# Mutating a nanobody against a bacterial deaminase-reductase domain protein

The target was a Bacillaceae protein containing a bacterial bifunctional deaminase-reductase C-terminal domain. Its binding site consisted mostly of loops rich in acidic residues, alongside hydrophobic side chains from loops, strands and helices.

Target sequence: MGKVVLYIAQSLDGYISREDGSIDWLWDGQESGTDYGFETFFNQMDTVILGRKTYEQILELTSEFPYQYKDVYVVSRTKEGHDSYATFIQPEQILPLLNVLKADKNIWLVGGAQLIDHFVSMGLIDEYHLAIQPTLIGSGISLFKPHQKEQQLDLLKTEKFDDGMIVLTYQLK

Starting nanobody: QLQLVESGGGLVQAGGSMRLSCAASRNTSSFPMGWHRQAPGKQRELVAKIGRDSTSYADSVKGRFTISRDNTKNTVYLQMNSLKVEDTAVYYCAANDPNYFLSYWGQGTQVTVSS

Structure prediction before any mutation:
């Protein structure tokens, strides 16, 4: 049975970006000679789900859509159908879609913050792969919003890296 | 799409100085930016990187190289002083978005340090 997986970096104080969306504080592990396991993770994913704003940002920044060889779903209230890369779905279609896909597909929840919050609030994330940057940025967009329902997790794995990064893998109970 | 174009490379004598520029096609102030280099027969290595409030350097260049950025010109610089023959490489500018598994690279500029 497949899984919905959140794979994302955050600051030690719990932010995924600055208030303006800046990620200037995120580092890619090149000093350490590591991608923190991302390529192995990505190769195990069959499907990606992302929000419309995130999809449009990636399209604007890239000449070739980086996830084009995966099944791509974009959550949007205003777009429907499909384009060259993605199938557009309404928020209400997320749960029916996951019920079909999870029969045998692994799904990467890419972002952004509002879509992640929606998945967390509905208990739809099976595994959390959290890369903790050894940085306090003091303010920003929180990975986990206040007033989320309490949810219990099991620790599956901890990895420590020489540059101070820690990757935590948790499973929803 | 984001494009990065390096300039300022060339031939320089050991002990000399050179400044590399990386012009971006749009505002990159929200990304970590860096300089990498690849010497013949070696893997590409990080030389310097810059965020909003931080810089870091490879041990081999500390005290000799300085990374800086001018966000009004969408440009990142690498000032290289006290150059050594070992600094000979193709130098690449990069911008990274690790949360989306994205990297943006320039085509590189050759730096050759002669003894």
């Amino acid at each position: 049975m497949g899984k919905v997986v959140l794979y994302i970096a955050q600051s030690l104080d719990g932010y995924i970006s600055r208030e303006d969306g800046s990620i200037d504080w995120l580092w890619d592990g090149q000093e350490s000679g590591t991608d923190y396991g991302f390529e192995t993770f990505f190769n195990q994913m069959d499907t990606v789900i992302l929000g419309r704003k995130t999809y449009e940002q990636i399209l604007e920044l890239t000449s070739e859509f980086p996830y084009q060889y995966k099944d791509v779903y974009v959550v949007s209230r205003t777009k429907e159908g499909h384009d060259s890369y993605a199938t557009f779905i309404q928020p209400e279609q997320i749960l029916p879609l996951l019920n079909v896909l999870k029969a045998d597909k692994n799904i990467w929840l890419v972002g952004g913050a509002q879509l992640i919050d929606h998945f967390v609030s509905m208990g739809l994330i099976d595994e959390y792969h959290l890369a903790i940057q050894p940085t306090l940025i003091g303010s920003g967009i929180s990975l986990f919003k206040p007033h989320q329902k309490e949810q219990q997790l099991d620790l599956l794995k901890t990895e420590k890296f020489d540059d101070g990064m820690i990757v935590l893998t948790y499973q929803l109970k | 799409q984001l494009q990065l174009v390096e300039s300022g490379g060339g031939l320089v004598q050991a002990g000399g100085s050179m400044r590399l520029s990386c012009a971006a096609s749009r505002n990159t102030s929200s990304f970590p930016m860096g300089w990498h280099r690849q010497a013949p027969g070696k893997q590409r290595e990080l030389v310097a990187k810059i965020g909003r409030d931080s810089t870091s350097y490879a041990d081999s260049v500390k005290g000799r190289f300085t990374i800086s950025r001018d966000n009004t010109k969408n440009t990142v610089y690498l000032q290289m002083n006290s150059l050594k023959v070992e600094d000979t490489a193709v130098y690449y500018c990069a911008a990274n978005d690790p949360n989306y598994f994205l990297s943006y690279w320039g085509q590189g500029t050759q730096v050759t340090v002669s003894s």

All structures were modelled, and every gain or loss in binding was judged from a prediction of the interface, with nothing measured. Numbering runs sequentially along each chain rather than by an antibody scheme. Target residues are labelled as such; all others belong to the nanobody, whose binding loops are CDR1, CDR2 and CDR3. Each mutant was made from, and compared with, the template, meaning the best design so far.

## 1. K49V+N99I

Lys49 in CDR2 formed a salt bridge with target Glu31, and Asn99 in CDR3 hydrogen-bonded to the backbone of target Ala9. Predicted binding was reduced, so the starting design remained the template. The mutant could not be placed reliably. Neither aliphatic replacement could make those polar interactions, which may explain the loss.

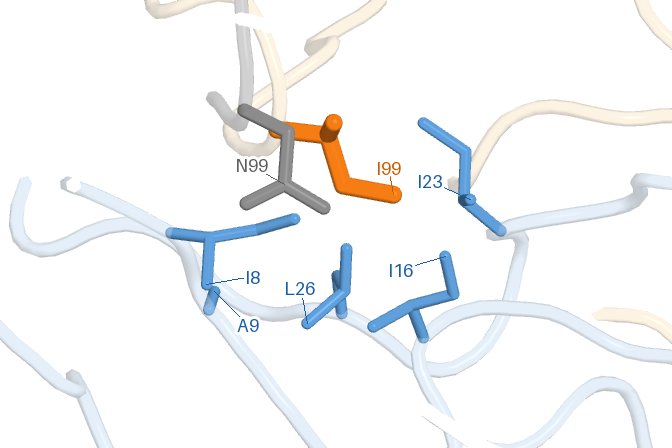
N99I near target Ile8, Ala9 and Ile16, with the old side chain gray, the new one orange and target residues blue. Dashes in these pictures mark polar contacts in a single prediction; the text follows the consensus of the predictions, so the two can differ.

## 2. N99Q+Y100V

Beside Asn99 and its bond to target Ala9, Tyr100 lay against target Thr54, Ile58 and Val110. Predicted affinity rose, and this mutant became the template.

Gln99 hydrogen-bonded to the backbones of target Ala9 and Ile16 and touched target Ile8, Ala9 and Leu26. Val100 retained contact with target Ile58 and a backbone hydrogen bond to target Tyr67. Glutamine's extra methylene probably extended the amide's reach, though either mutation could have contributed.

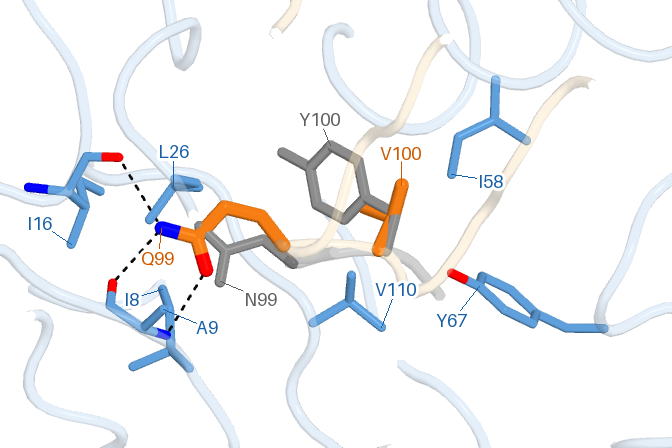
N99Q+Y100V with target Ala9, Ile16, Ile58 and Tyr67.

## 3. S56G+F101R

Ser56 in CDR2 grazed target Glu31, while Phe101 in CDR3 sat among target Tyr7, Phe38 and Trp108. The pair was predicted to improve binding and was carried forward.

Gly56 made no lasting contact. Arg101 rested against target Phe38 and Phe42, formed a salt bridge with target Glu39 and hydrogen-bonded to the backbone of target Pro66. Arginine may suit this mixed surface because its stem can lie along aromatic rings while its charged tip reaches an acid.

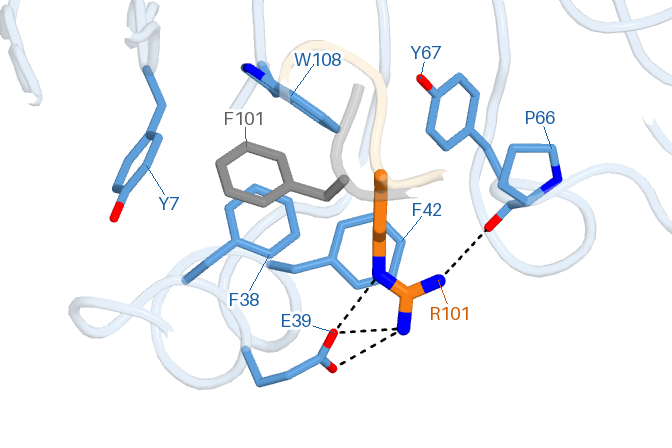
F101R among target Phe38, Glu39, Phe42 and Pro66.

## 4. F31K+R101N

Phe31 in CDR1 touched target Ile23 and Leu61, and Arg101 paired with target Glu39. Predicted affinity fell sharply, and the template was kept.

The nanobody adopted a different pose, with Lys31 taking over target Glu39 and Asn101 skimming target Thr62, Ser63 and Glu64. Removing a hydrophobic anchor and a charged one together probably undermined the original arrangement.

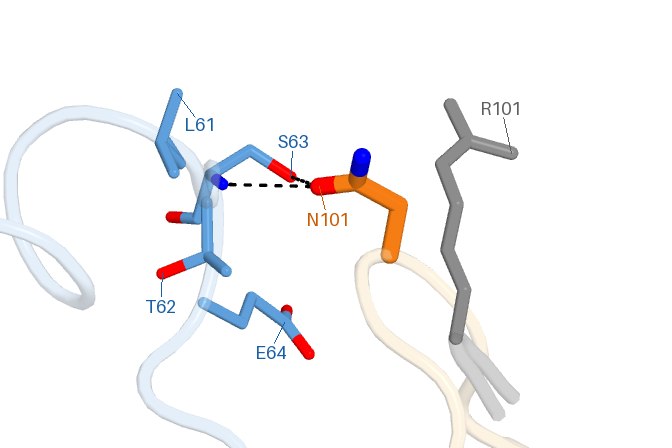
R101N near target Thr62, Ser63 and Glu64, with the old binder laid onto the new pose.

## 5. G51A+R52N

In CDR2, Gly51 brushed target Asp24 and Trp27. Arg52 formed a salt bridge with target Asp20 and leaned on target Asp24 and Arg18, despite the latter's like charge. Predicted binding was greatly reduced, and both mutations were dropped.

Ala51 touched target Trp25, but Asn52 kept only a backbone bond to target Asp24. Phe31 also lost target Ile23, and Gln99 lost target Ile8. The missing salt bridge, or crowding where glycine had been, could be responsible.

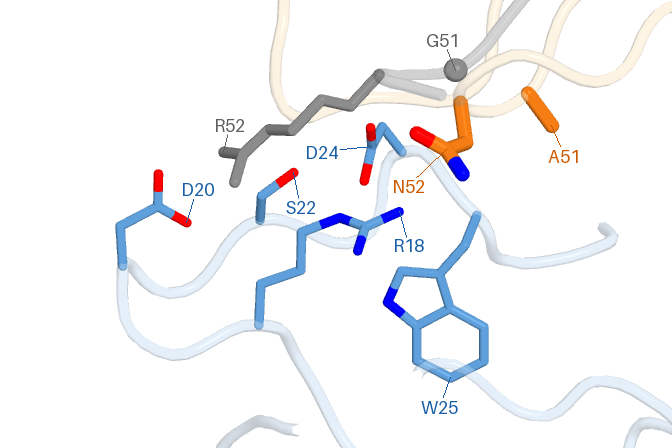
G51A+R52N beside target Arg18, Asp20, Asp24 and Trp25.

## 6. K49M+V100Y

Lys49 lay against target Trp27 while pairing with target Glu31, and Val100 contacted target Ile58. These mutations were predicted to impair binding severely, so the template stood.

Met49 preserved the tryptophan contact without the salt bridge, Tyr100 regained target Thr54 and Val110, and Arg52 stopped leaning on target Arg18. Losing lysine's charge was a plausible cause, although the larger ring at position 100 may also have fitted less well.

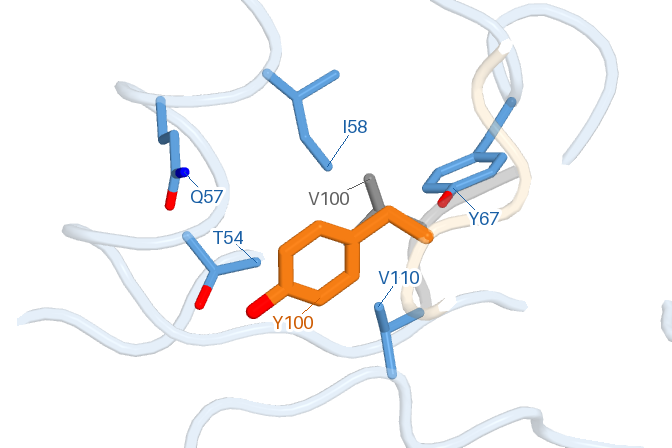
V100Y with target Thr54, Ile58, Tyr67 and Val110.

## 7. N96Y+P98A

In CDR3, Asn96 had only marginal contact with target Ile23 and Asp28, while Pro98 sat against target Leu26 and Asp28. Predicted binding was improved, giving a new template.

Tyr96 lay across target Asp28 and Gln30, and Ala98 kept proline's partners. Arg101 gained target Trp108 and a bond to the backbone of target Asp35, although some contacts with target Ile23 and Ile58 disappeared. Tyrosine's broader surface or a less constrained backbone may have let the loop settle better.

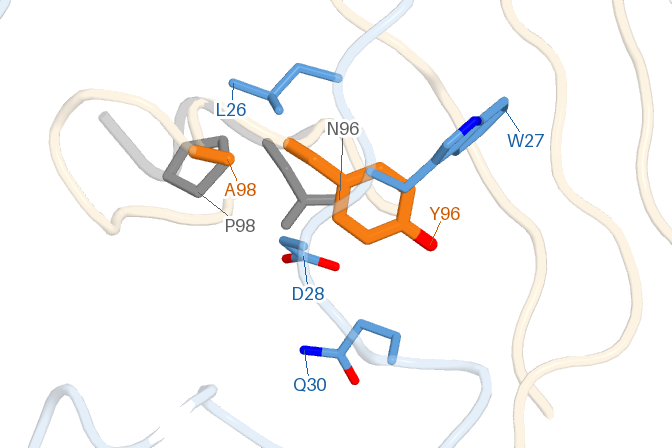
N96Y+P98A alongside target Leu26, Asp28 and Gln30.

## 8. T28V+A98P

Thr28 in CDR1 had no regular partner, and Ala98 touched target Leu26 and Asp28. Predicted affinity fell, and neither mutation was retained.

Val28 likewise found no partner and Pro98 touched the same residues as alanine, while Gln1 and Pro32 gained interactions. The contacts did not explain the decline. Together with the previous mutant, it suggested that proline's rigidity was unhelpful, though position 98 never changed alone.

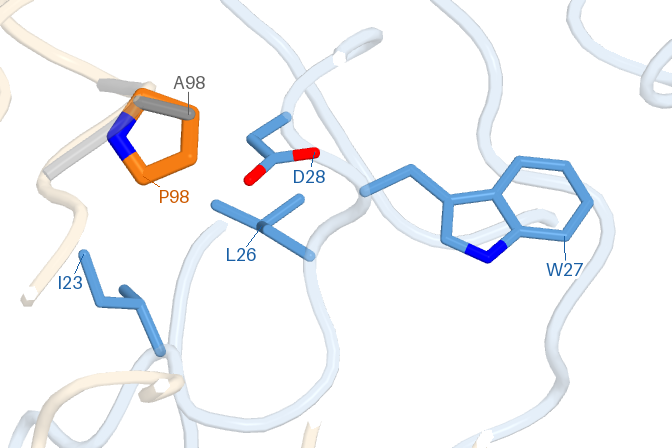
A98P near target Leu26 and Asp28.

## 9. F31N+Q99I

Phe31 contacted target Ile23 and Leu61, and Gln99 bonded to the backbones of target Ala9 and Ile16. A large fall in predicted affinity left the template in place.

Asn31 scarcely reached the target. Ile99 touched target Ile23 and made a backbone bond to target Tyr67, which Val100 lost. Isoleucine's side chain cannot replace an amide's hydrogen bonds, and removing the aromatic ring at position 31 probably added to the cost.

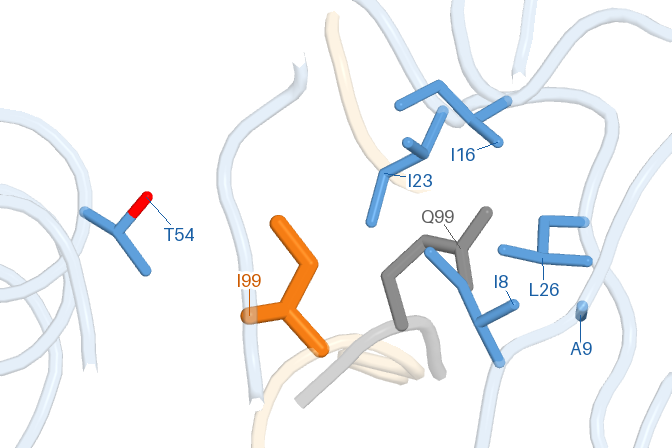
Q99I with target Ala9, Ile16 and Ile23.

## 10. S30T+G51F

Ser30 in CDR1 made backbone hydrogen bonds along target Ser22, Ile23 and Asp24, and Gly51 lightly touched target Asp24 and Trp27. Predicted binding was much reduced, and the mutant was set aside. No dependable pose emerged, so the cause was uncertain, but a phenyl ring may not have fitted in glycine's space.

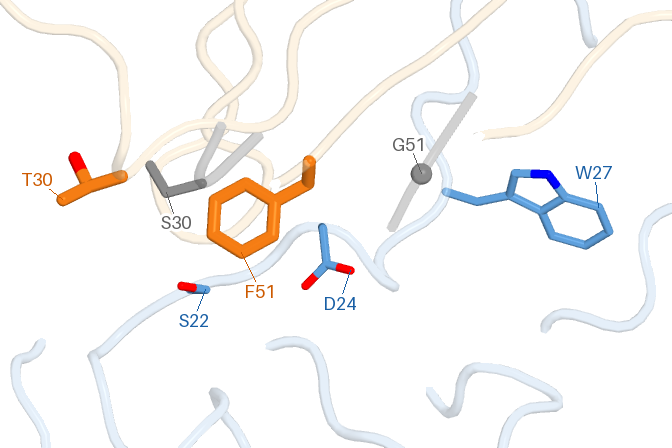
S30T+G51F near target Ser22, Asp24 and Trp27.

## 11. D53Y+Y104W

Asp53 in CDR2 lacked a consistent contact, while Tyr104 in CDR3 rested on target Leu61. The combination was predicted to improve binding and became the template.

Tyr53 lay against target Arg18. Trp104 kept the contact with target Leu61 and added a hydrogen bond to its backbone. Elsewhere, Asp97 regained target Ile23 and Arg101 lost target Trp108. Both mutations plausibly helped, since aromatic faces suit arginine and an indole offers both hydrophobic surface and a hydrogen-bond donor.

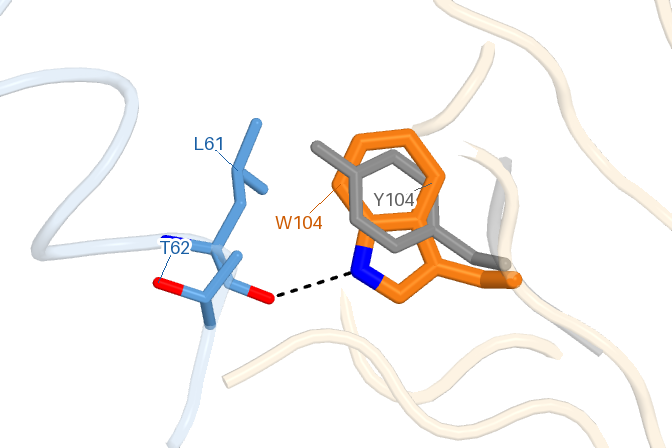
Y104W beside target Leu61 and Thr62.

## 12. Q99V+V100W

Gln99 bonded to target Ala9 and Ile16, and Val100 touched target Ile58. Predicted binding was reduced, so the template stayed.

Val99 contacted only target Ile23, Trp100 spread over target Thr54, Gln57 and Ile58, and framework His36 lost target Gln30. The added aromatic surface apparently did not compensate for glutamine's missing hydrogen bonds.

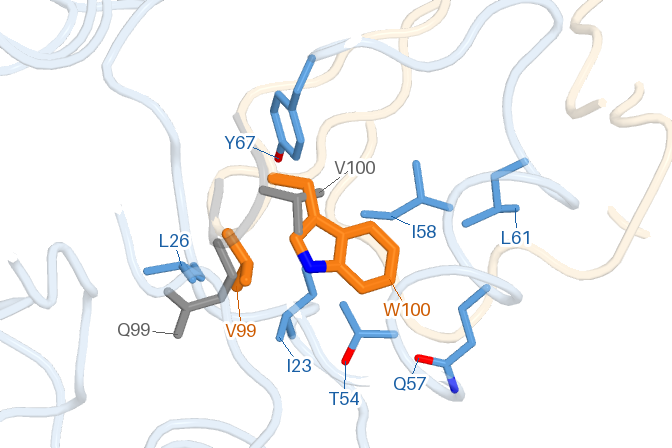
Q99V+V100W among target Ile23, Thr54, Gln57 and Ile58.

## 13. R52F+Y53A

Arg52 paired with target Asp20 and hydrogen-bonded to target Ser22, while Tyr53 leaned on target Arg18. Predicted affinity fell steeply, and the pair was discarded.

Phe52 still touched target Arg18 and Asp24 but made neither of those polar links, and Ala53 had no stable contact. These losses seemed to outweigh any relief from separating two positive charges.

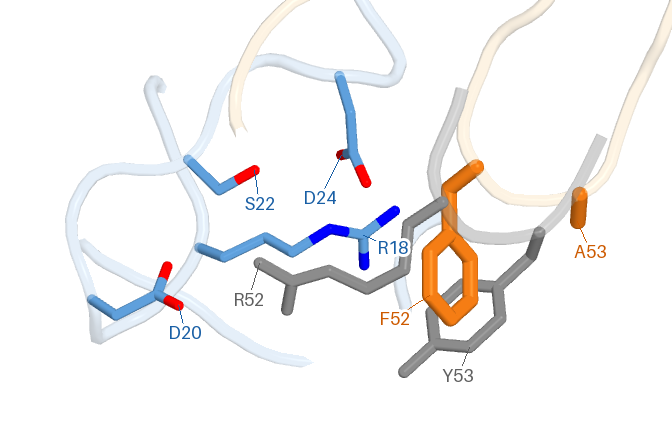
R52F+Y53A with target Arg18, Asp20, Ser22 and Asp24.

## 14. S30R+A98V

Ser30 held target Ile23 and Asp24 through backbone bonds, and Ala98 contacted target Leu26 and Asp28. Predicted binding was essentially unchanged, and the template was retained.

Arg30 preserved the backbone bonds, which probably explained the tolerance. Val98 kept only target Leu26 and Tyr96 lost target Gln30, at no evident net cost.

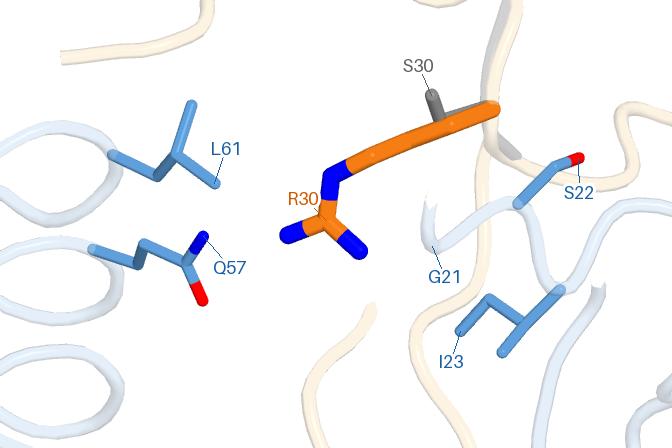
S30R near target Gly21, Ser22 and Ile23.

## 15. R52Q+W104P

Arg52 engaged target Arg18, Asp20, Ser22 and Asp24, while Trp104 held target Leu61. The mutations were predicted to impair binding greatly and were not kept.

The modelled placement was too uncertain to interpret. Glutamine lacks arginine's charge, and proline lacks tryptophan's broad surface and donor, so separate anchors may have failed together.

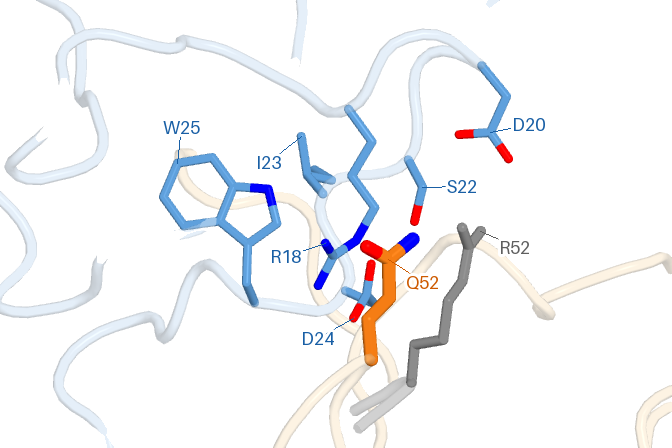
R52Q near target Arg18, Asp20 and Asp24, with the mutant laid onto the earlier design's pose.

## 16. S30Y+Y96T

Ser30 sat against target Ser22, and Tyr96 spanned target Asp28 and Gln30. Predicted affinity stayed about level, and the template did not change.

Tyr30 maintained the backbone bonds to target Ile23 and Asp24, again suggesting that side-chain identity mattered little there. Thr96 retained target Asp28, while Trp105 picked up target Gln30, perhaps compensating for the missing ring.

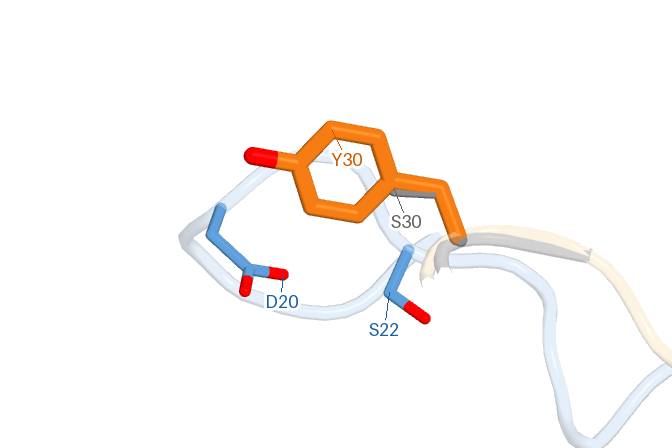
S30Y beside target Asp20 and Ser22.

## 17. I50F+Q99W

Ile50 in CDR2 just reached target Trp27, and Gln99 nestled against target Ile8, Ala9 and Leu26. Predicted binding was strongly reduced, and neither mutation was adopted.

Phe50 remained peripheral. Trp99 bonded to the backbone of target Ile16 and touched target Ile23 but lost target Ala9, while Tyr96 lost target Asp28. The bulky indole probably could not reproduce glutamine's fit, though Phe50 may also have disturbed CDR2.

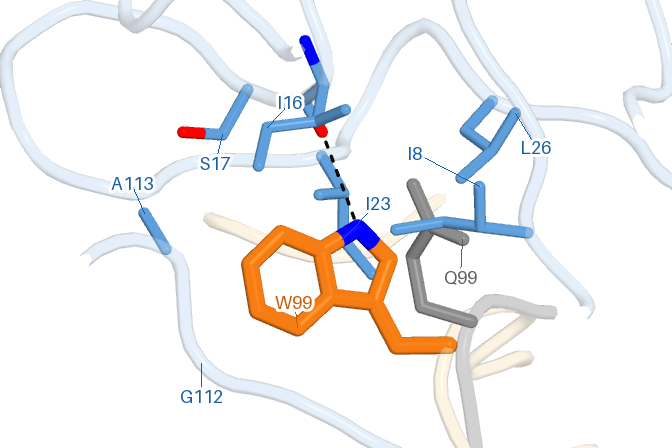
Q99W among target Ile8, Ile16, Ile23 and Leu26.

## What this target wants from a binder

The best design was mutant 11, carrying D53Y+S56G+N96Y+P98A+N99Q+Y100V+F101R+Y104W. Its predicted binding was greatly improved over the start, and its interface was modelled with confidence.

Final nanobody: QLQLVESGGGLVQAGGSMRLSCAASRNTSSFPMGWHRQAPGKQRELVAKIGRYSTGYADSVKGRFTISRDNTKNTVYLQMNSLKVEDTAVYYCAAYDAQVRLSWWGQGTQVTVSS

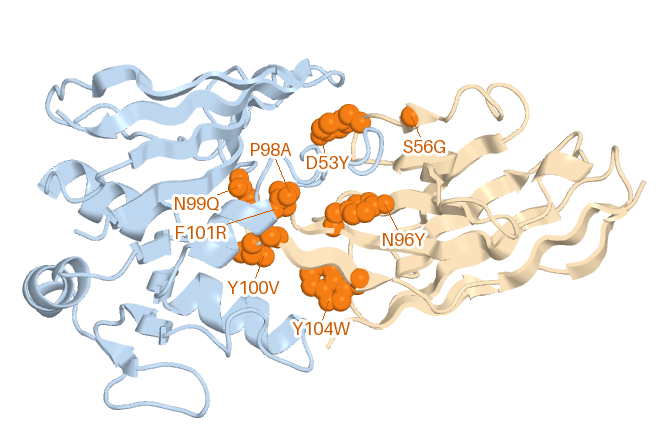
The final complex, with the target pale blue, the nanobody pale orange and side chains that differ from the start as orange spheres.

Because mutations came in pairs, individual preferences remain inferences. The predictions favored positive side chains facing the target's acids: Lys49 at target Glu31, Arg52 at target Asp20, and Arg101, which ended up paired with target Asp28 while touching target Phe38. They also favored Gln99, whose amide reached the backbones of target Ala9 and Ile16, flanked by compact Ala98 and Val100.

Aromatic residues completed the favored interface, with Phe31 on target Ile23 and Leu61, Tyr53 on target Arg18 and Trp104 on target Leu61. Position 30 worked mainly through its backbone and accepted arginine or tyrosine, while position 96 tolerated threonine in place of tyrosine.

The predictions argued against neutralizing positions 49, 52 or 101, placing hydrophobic residues at 99 or polar ones at 31, enlarging Gly51, and introducing proline at 98 or 104. Large aromatics at 100 added contacts, but never rescued a mutant that had lost a salt bridge or hydrogen bonds elsewhere.